# Substitutions in a minibinder against a PEGA domain protein

The binder covers an acidic surface on the PEGA domain protein of Methanobrevibacter filiformis. The site takes in the end of a strand, the loop that follows it and glutamates near the C-terminus, offering mostly carboxylates and exposed backbone.

Target sequence: MVVNNHPLANVSVNVKDQDEANLQGVFVEIVGTEITCTTGSGGGCTLQEVPLGNISYTAVKDGYVTGNGTFTVTSNSGTLEITLTEEE

Starting minibinder, 92 residues: NNSSDLDRRRQALAELRRAMRRVIRAARRLGEPFAEIVRELEELNEEAKEVQDAAKDGEISAEELRRLILLFAERFIELARRFIRLARRLAQ

Computed backbone of the complex, before any changes:
């Protein structure tokens, strides 16, 4: 039973490096929430029960430049695709 | 099927290129004695990039990509061995 009638959606995430190789171990967080996921061997993870609307995220992995961006969550939004670039 | 095989092999090539970049960075940090090895690794990585781009554009079959990955891997291993031998020589 939902206490608040705010619509939510699960958001699939995919993270790759600058050569499009899947990146595991990337910590993805929706800014201002406790909603996170960490990518597995295929470079993917799922953010659970995200409020619809425009959100900000971070994506962090040691040795990579931190990714930042925004994404619009709908009931039919696509995959949040993130590219991280290796630090020099 | 062929598209699944191509995708897996493109991933393998991208991971090989990531390994090359890591060795290049390590060799650069060690300075001038490794400059020739760095140039050779950079050339190999550039060749691999051209193959990666061709595979992305559908110009290379999954079978040919597999063969090229193996050739790149053999050359990379050879350069890595040269890197290790030089590092050991300089540590004496």
């Amino acid at each position: 039973m939902v206490v608040n009638n705010h619509p939510l959606a699960n958001v699939s995430v995919n993270v790759k490096d600058q050569d499009e190789a899947n990146l595991q171990g990337v910590f993805v967080e929706i800014v201002g929430t406790e909603i996170t996921c960490t990518t597995g061997s295929g470079g993917g993870c799922t953010l659970q029960e995200v409020p619809l609307g425009n959100i900000s995220y971070t994506a962090v992995k040691d040795g990579y430049v931190t990714g930042n961006g925004t994404f619009t969550v709908t009931s039919n939004s696509g995959t949040l695709e993130i590219t991280l670039t290796e630090e020099e | 099927n062929n598209s699944s095989d191509l995708d897996r092999r493109r991933q393998a090539l991208a991971e090989l290129r990531r390994a090359m970049r890591r060795v290049i960075r390590a060799a650069r940090r060690l300075g001038e004695p490794f400059a020739e090895i760095v140039r050779e690794l950079e050339e190999l990585n550039e060749e691999a990039k051209e193959v990666q781009d061709a595979a992305k554009d559908g110009e290379i079959s999954a079978e040919e990509l597999r063969r090229l990955i193996l050739l790149f891997a053999e050359r990379f291993i050879e350069l890595a061995r040269r890197f290790i031998r030089l590092a050991r020589r300089l540590a004496q």

Binder helix 1 supplies most of the starting interface, through Gln11, Ala14 and a row of arginines, while helix 2 adds Lys56. All structures and outcomes here are predicted, and none is measured. Each mutant is made from the reference, meaning the best design so far, and compared with it. Substituted residues always belong to the binder.

## Asparagine in place of both Gln11 and Arg17

The calculation disfavors this pair. In the reference, Gln11 hydrogen-bonds to the backbone of target Glu20 and Asn22, and Arg17 forms a salt bridge with target Asp19. The mutant cannot be placed reliably, and either substitution could be responsible.

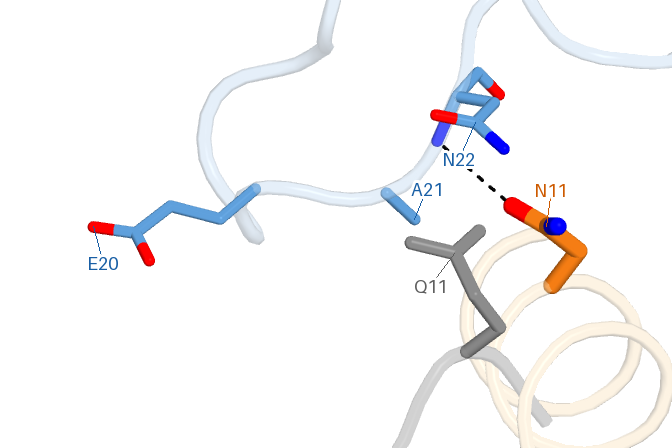
Asparagine (orange) in place of Gln11 (gray), with target Glu20, Ala21 and Asn22 (blue). Here and below, any dashes link polar atoms that lie close in one sampled model; the text counts only contacts that most of the models share.

## Leucine in place of Gln11, valine in place of Ala14

Together these give a predicted loss. Ala14 normally rests against target Asp19 and Ala21, where branched valine may not fit, and leucine cannot supply Gln11's side-chain hydrogen bonds. No dependable binding mode emerges to separate these explanations.

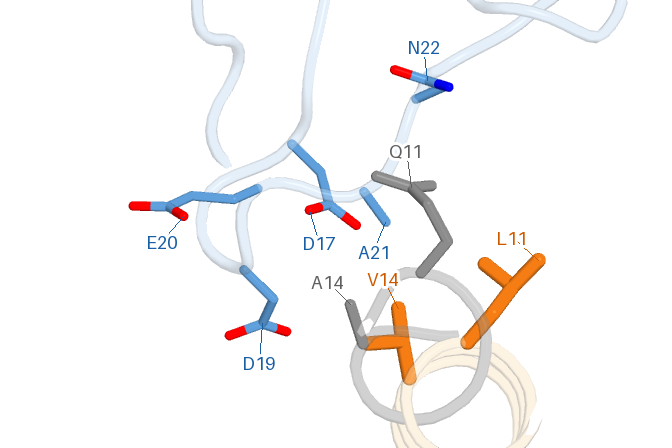
Leucine and valine in place of Gln11 and Ala14, near target Asp19 through Asn22.

## Histidine in place of Ala14

This mutant is disfavored by the calculation. Its position on the target is uncertain, but an imidazole ring is probably too large for the space that alanine's methyl occupies against the loop.

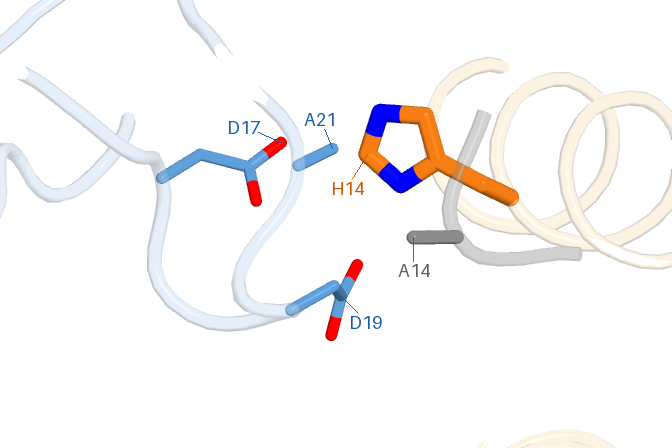
Histidine in place of Ala14, with target Asp17, Asp19 and Ala21.

## Leucine in place of Gln11

On its own, leucine is a predicted loss. Gln11 both lies against the target loop and hydrogen-bonds to its backbone. Leucine offers similar bulk yet yields no convincing complex, which suggests that the amide matters.

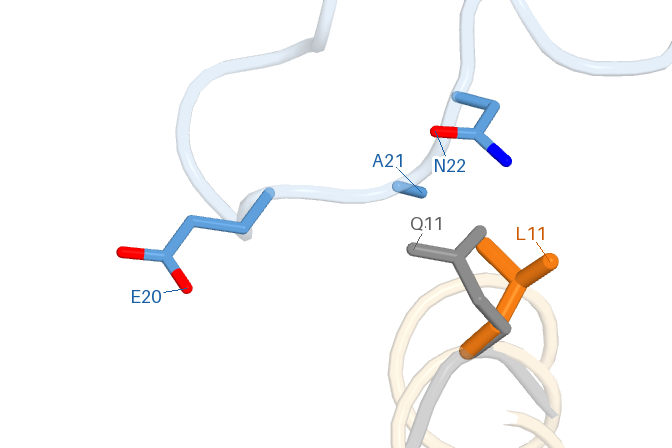
Leucine in place of Gln11, overlaid on the reference pose beside target Glu20, Ala21 and Asn22.

## Glutamine in place of Arg17

The calculation disfavors glutamine here. A shorter, neutral side chain cannot reproduce the salt bridge to target Asp19, which may be why the binder no longer docks with any certainty.

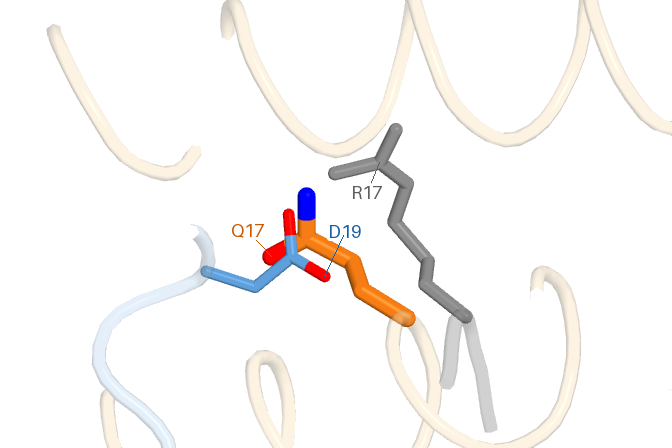
Glutamine in place of Arg17, with target Asp19.

## Glutamate in place of Ala14

The result is a predicted loss, with no trustworthy placement. Glutamate would bring negative charge close to target Asp19. Since histidine also fares worse, crowding is the simplest shared explanation, perhaps with repulsion added.

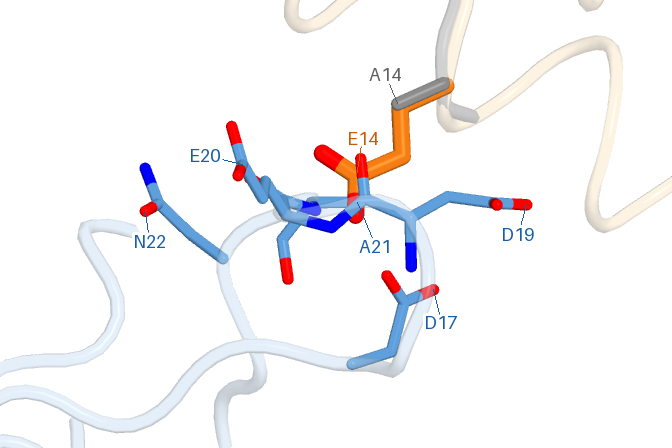
Glutamate in place of Ala14, overlaid on the reference pose near target Asp17, Asp19 and Ala21.

## Asparagine in place of Arg21

This substitution is disfavored by the calculation. Arg21 forms salt bridges with target Asp17, Asp19 and Glu86, linking separate stretches of the chain. Asparagine presumably lacks the reach and charge for that job, and the mutant's pose is unresolved.

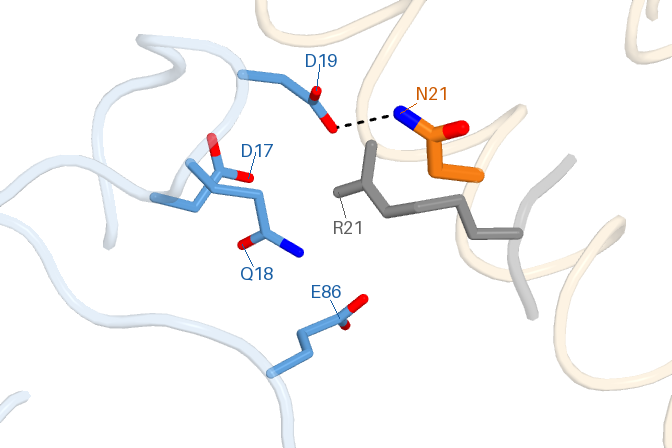
Asparagine in place of Arg21, with target Asp17, Gln18, Asp19 and Glu86.

## Tyrosine in place of Gln52

The prediction is essentially unchanged. Gln52, on helix 2, only grazes target Asp19, whereas tyrosine hydrogen-bonds to that residue's backbone. The added bond brings no evident advantage, so glutamine stays.

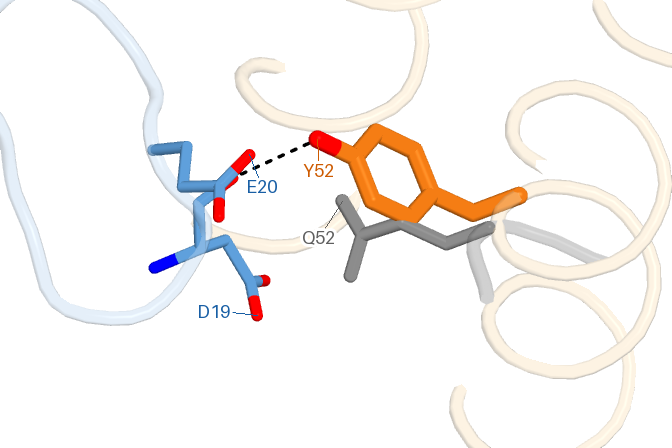
Tyrosine in place of Gln52, with target Asp19 and Glu20.

## Valine in place of Gln11

Valine comes out as a predicted loss and leaves the docking uncertain. Like leucine, its side chain cannot hydrogen-bond to the backbone of target Glu20 and Asn22, strengthening the case for glutamine's polar tip.

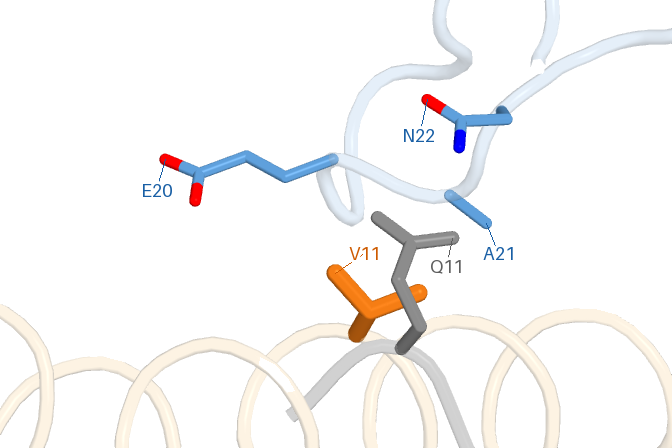
Valine in place of Gln11, with target Glu20, Ala21 and Asn22.

## Tyrosine in place of Arg18

The calculation disfavors this mutant. Arg18 pairs with target Asp17 and hydrogen-bonds to the backbone of target Asn22. A rigid aromatic ring may fit this polar spot poorly, though there is no reliable complex to confirm it.

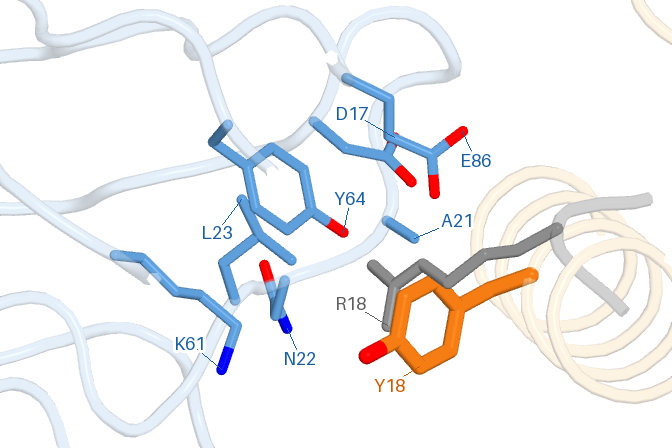
Tyrosine in place of Arg18, with target residues including Asp17, Asn22 and Tyr64.

## Valine in place of Arg10

This is a large predicted gain, and the mutant becomes the reference. Arg10's salt bridge to target Glu20 disappears, and valine makes no lasting contact. Elsewhere, binder Arg21 settles against target Asp19 and binder Arg25 hydrogen-bonds to the backbone of target Glu87. Meanwhile, binder Gln11 loses its packing against target Ala21, and binder Asp53 approaches the like-charged target Glu20. The binder may be seating itself differently, but these mixed changes do not explain so large an effect.

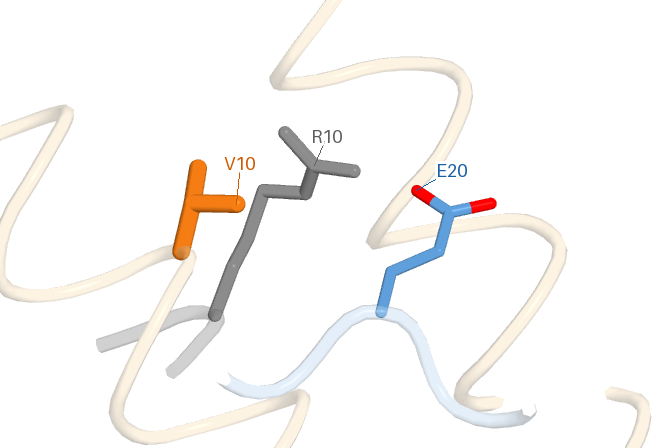
Valine in place of Arg10, with target Glu20.

## Isoleucine in place of Arg25

The calculation favors isoleucine, which is carried forward alongside Val10. The salt bridge to target Glu86 and the backbone hydrogen bond to target Glu87 give way to packing against target Glu88. Nonpolar contact may be enough at this edge, where an exposed ion pair could be worth little.

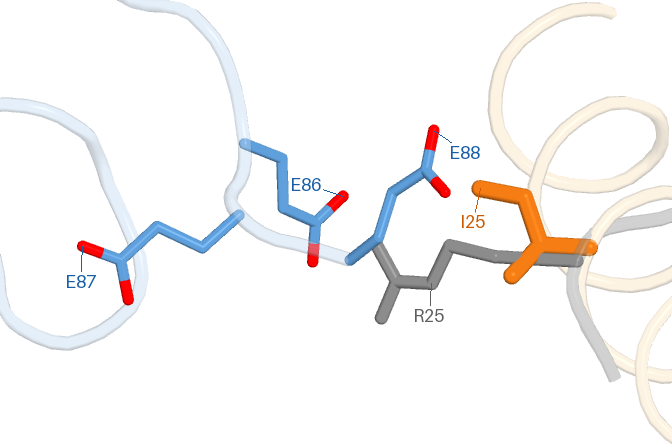
Isoleucine in place of Arg25, with target Glu86, Glu87 and Glu88.

## Arginine in place of Val10, lysine in place of Glu15

The pair gives a predicted gain, and both enter the reference. The restored Arg10 now lies near the like-charged target Lys16, while Lys15 only brushes target Ala21, as glutamate does. Binder Gln52 gains packing against target Glu20, but binder Arg18 loses its bond to the target Asn22 backbone, and binder Arg21 its bridge to target Asp17. A more positive binder plausibly suits this acidic surface, although neither substitution can be credited alone.

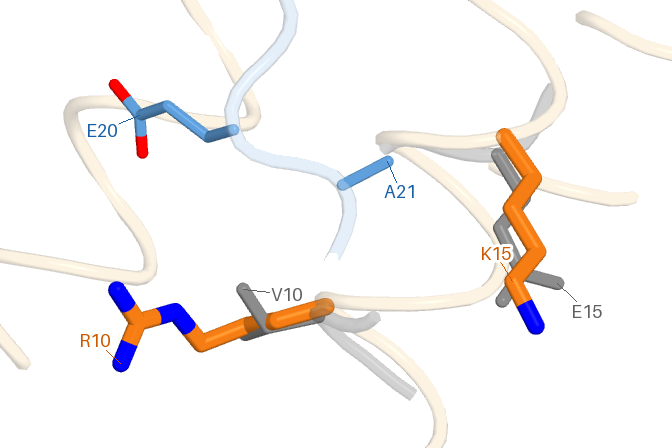
Arginine and lysine in place of Val10 and Glu15, with target Glu20 and Ala21.

## Glycine in place of Lys15

Glycine brings a large predicted loss. Lysine has only a glancing contact with target Ala21 and glycine has no persistent one, so contacts explain little. Glycine may destabilize helix 1, and it also removes a positive charge.

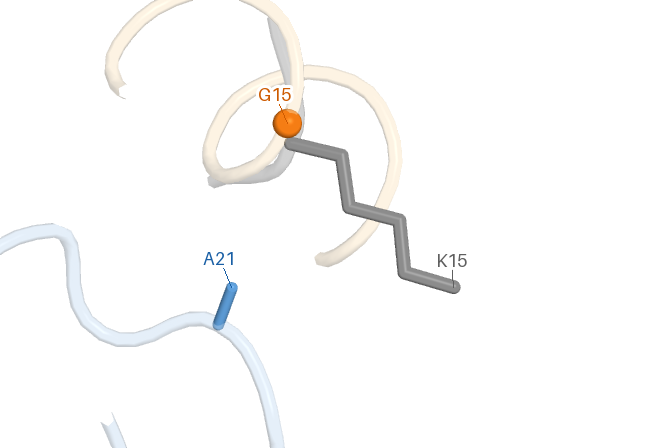
Glycine in place of Lys15, with target Ala21.

## Glutamate in place of Arg21

The calculation strongly disfavors this charge reversal. In the current reference, Arg21 lies against target Gln18 and Asp19 and forms salt bridges with Asp19 and Glu86. Those carboxylates would probably repel glutamate, and the mutant finds no well-defined position.

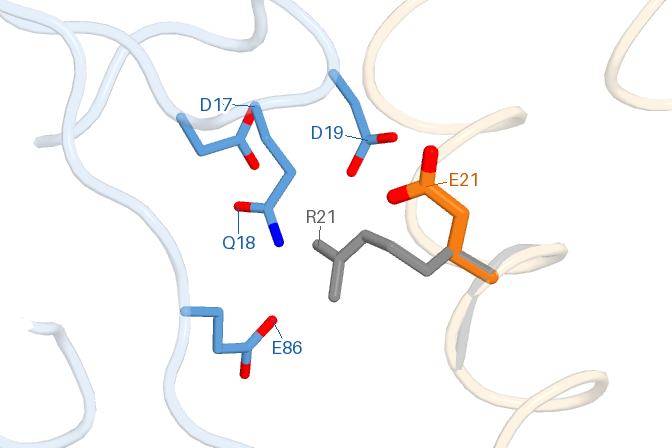
Glutamate in place of Arg21, overlaid on the reference pose near target Asp17, Asp19 and Glu86.

## Glutamine in place of Arg18

This mutant is level with the reference in the calculation and is not kept. Glutamine trades the salt bridge to target Asp17 for a hydrogen bond and preserves the packing against target Asp19. Binder Arg17 and Arg21 gain salt bridges to target Asp19 and Asp17, respectively, which may compensate.

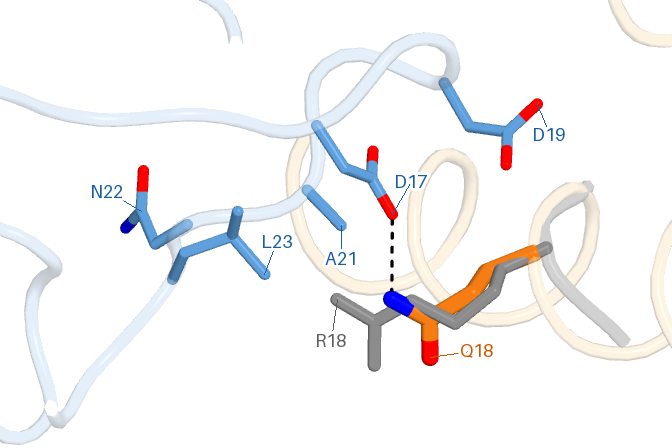
Glutamine in place of Arg18, with target residues including Asp17, Asp19 and Asn22.

## Lysine in place of Gln11, phenylalanine in place of Arg17

The combination is a large predicted loss, without a credible docked structure. It removes Gln11's amide, which bonds to target Glu20 and Asn22, and puts an aromatic ring where Arg17 leans on target Asp19. Both positions are sensitive in single mutants, so both may contribute.

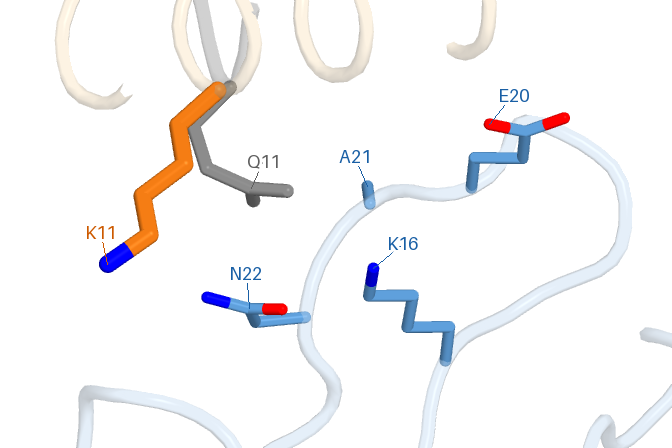
Lysine in place of Gln11, overlaid on the reference pose near target Lys16, Glu20 and Asn22.

## Arginine in place of Lys56

The calculation shows no clear preference, and lysine remains. Both side chains form a salt bridge with target Glu20, suggesting that either positive group serves.

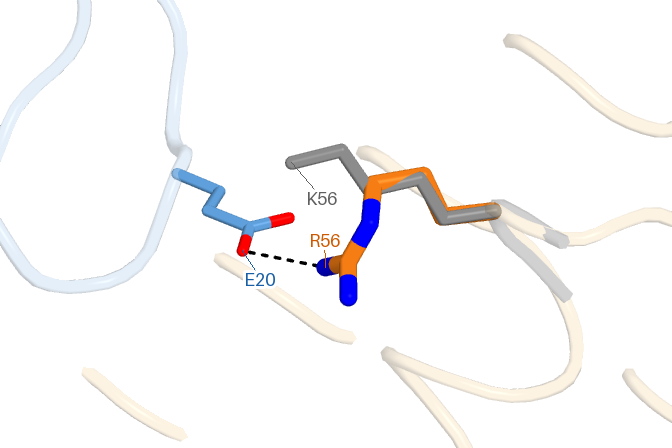
Arginine in place of Lys56, with target Glu20.

## Tyrosine in place of both Arg21 and Gln52

This mutant is strongly disfavored by the calculation, and its placement is unreliable. It gives up Arg21's salt bridges along with Gln52, which in this reference bonds to the target Asp19 backbone and rests on target Glu20. Losing Arg21 is the likelier cause, though tyrosine at 52 is known to be neutral only in the starting design.

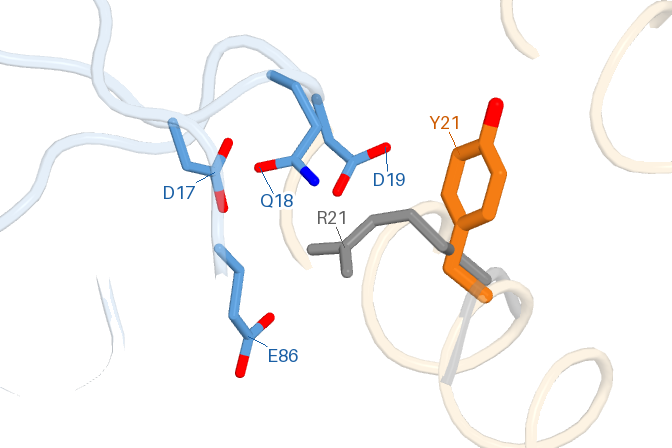
Tyrosine in place of Arg21, overlaid on the reference pose near target Asp17, Asp19 and Glu86.

## The final design and what this target wants

The best design comes from the mutant with arginine in place of Val10 and lysine in place of Glu15. Because position 10 reverts, it differs from the start only by Lys15 and Ile25. It is a large predicted gain over the start, with a confidently modelled interface.

Final sequence: NNSSDLDRRRQALAKLRRAMRRVIIAARRLGEPFAEIVRELEELNEEAKEVQDAAKDGEISAEELRRLILLFAERFIELARRFIRLARRLAQ

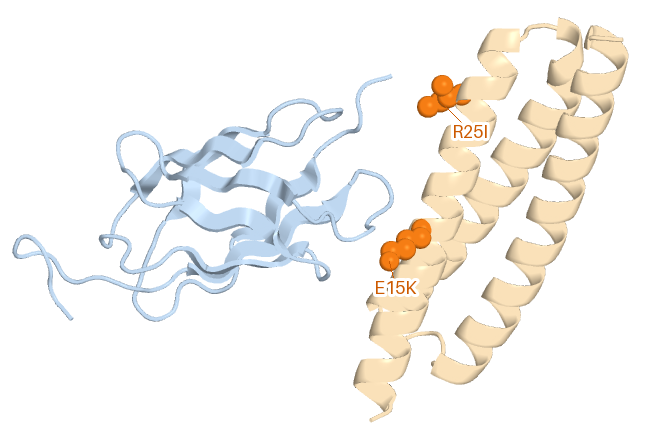
The final complex, with the target pale blue, the binder pale orange and the changed side chains, Lys15 and Ile25, as orange spheres.

The predictions favor a positively charged helix lying close against the acidic loop. On the binder, they favor glutamine at 11 to bond with the loop backbone, a small alanine at 14, arginine at 17 beside target Asp19, and arginine at 21 to span target Asp19 and Glu86.

Other binder positions appear more forgiving. Position 18 accepts arginine or glutamine against target Asp17, and 56 accepts lysine or arginine against target Glu20. Isoleucine is favored over arginine at 25, and lysine over glycine at 15. The calculations argue against bulk at 14, nonpolar residues at 11, tyrosine at 18, and acidic residues at 14 or 21, where they would face the target's carboxylates.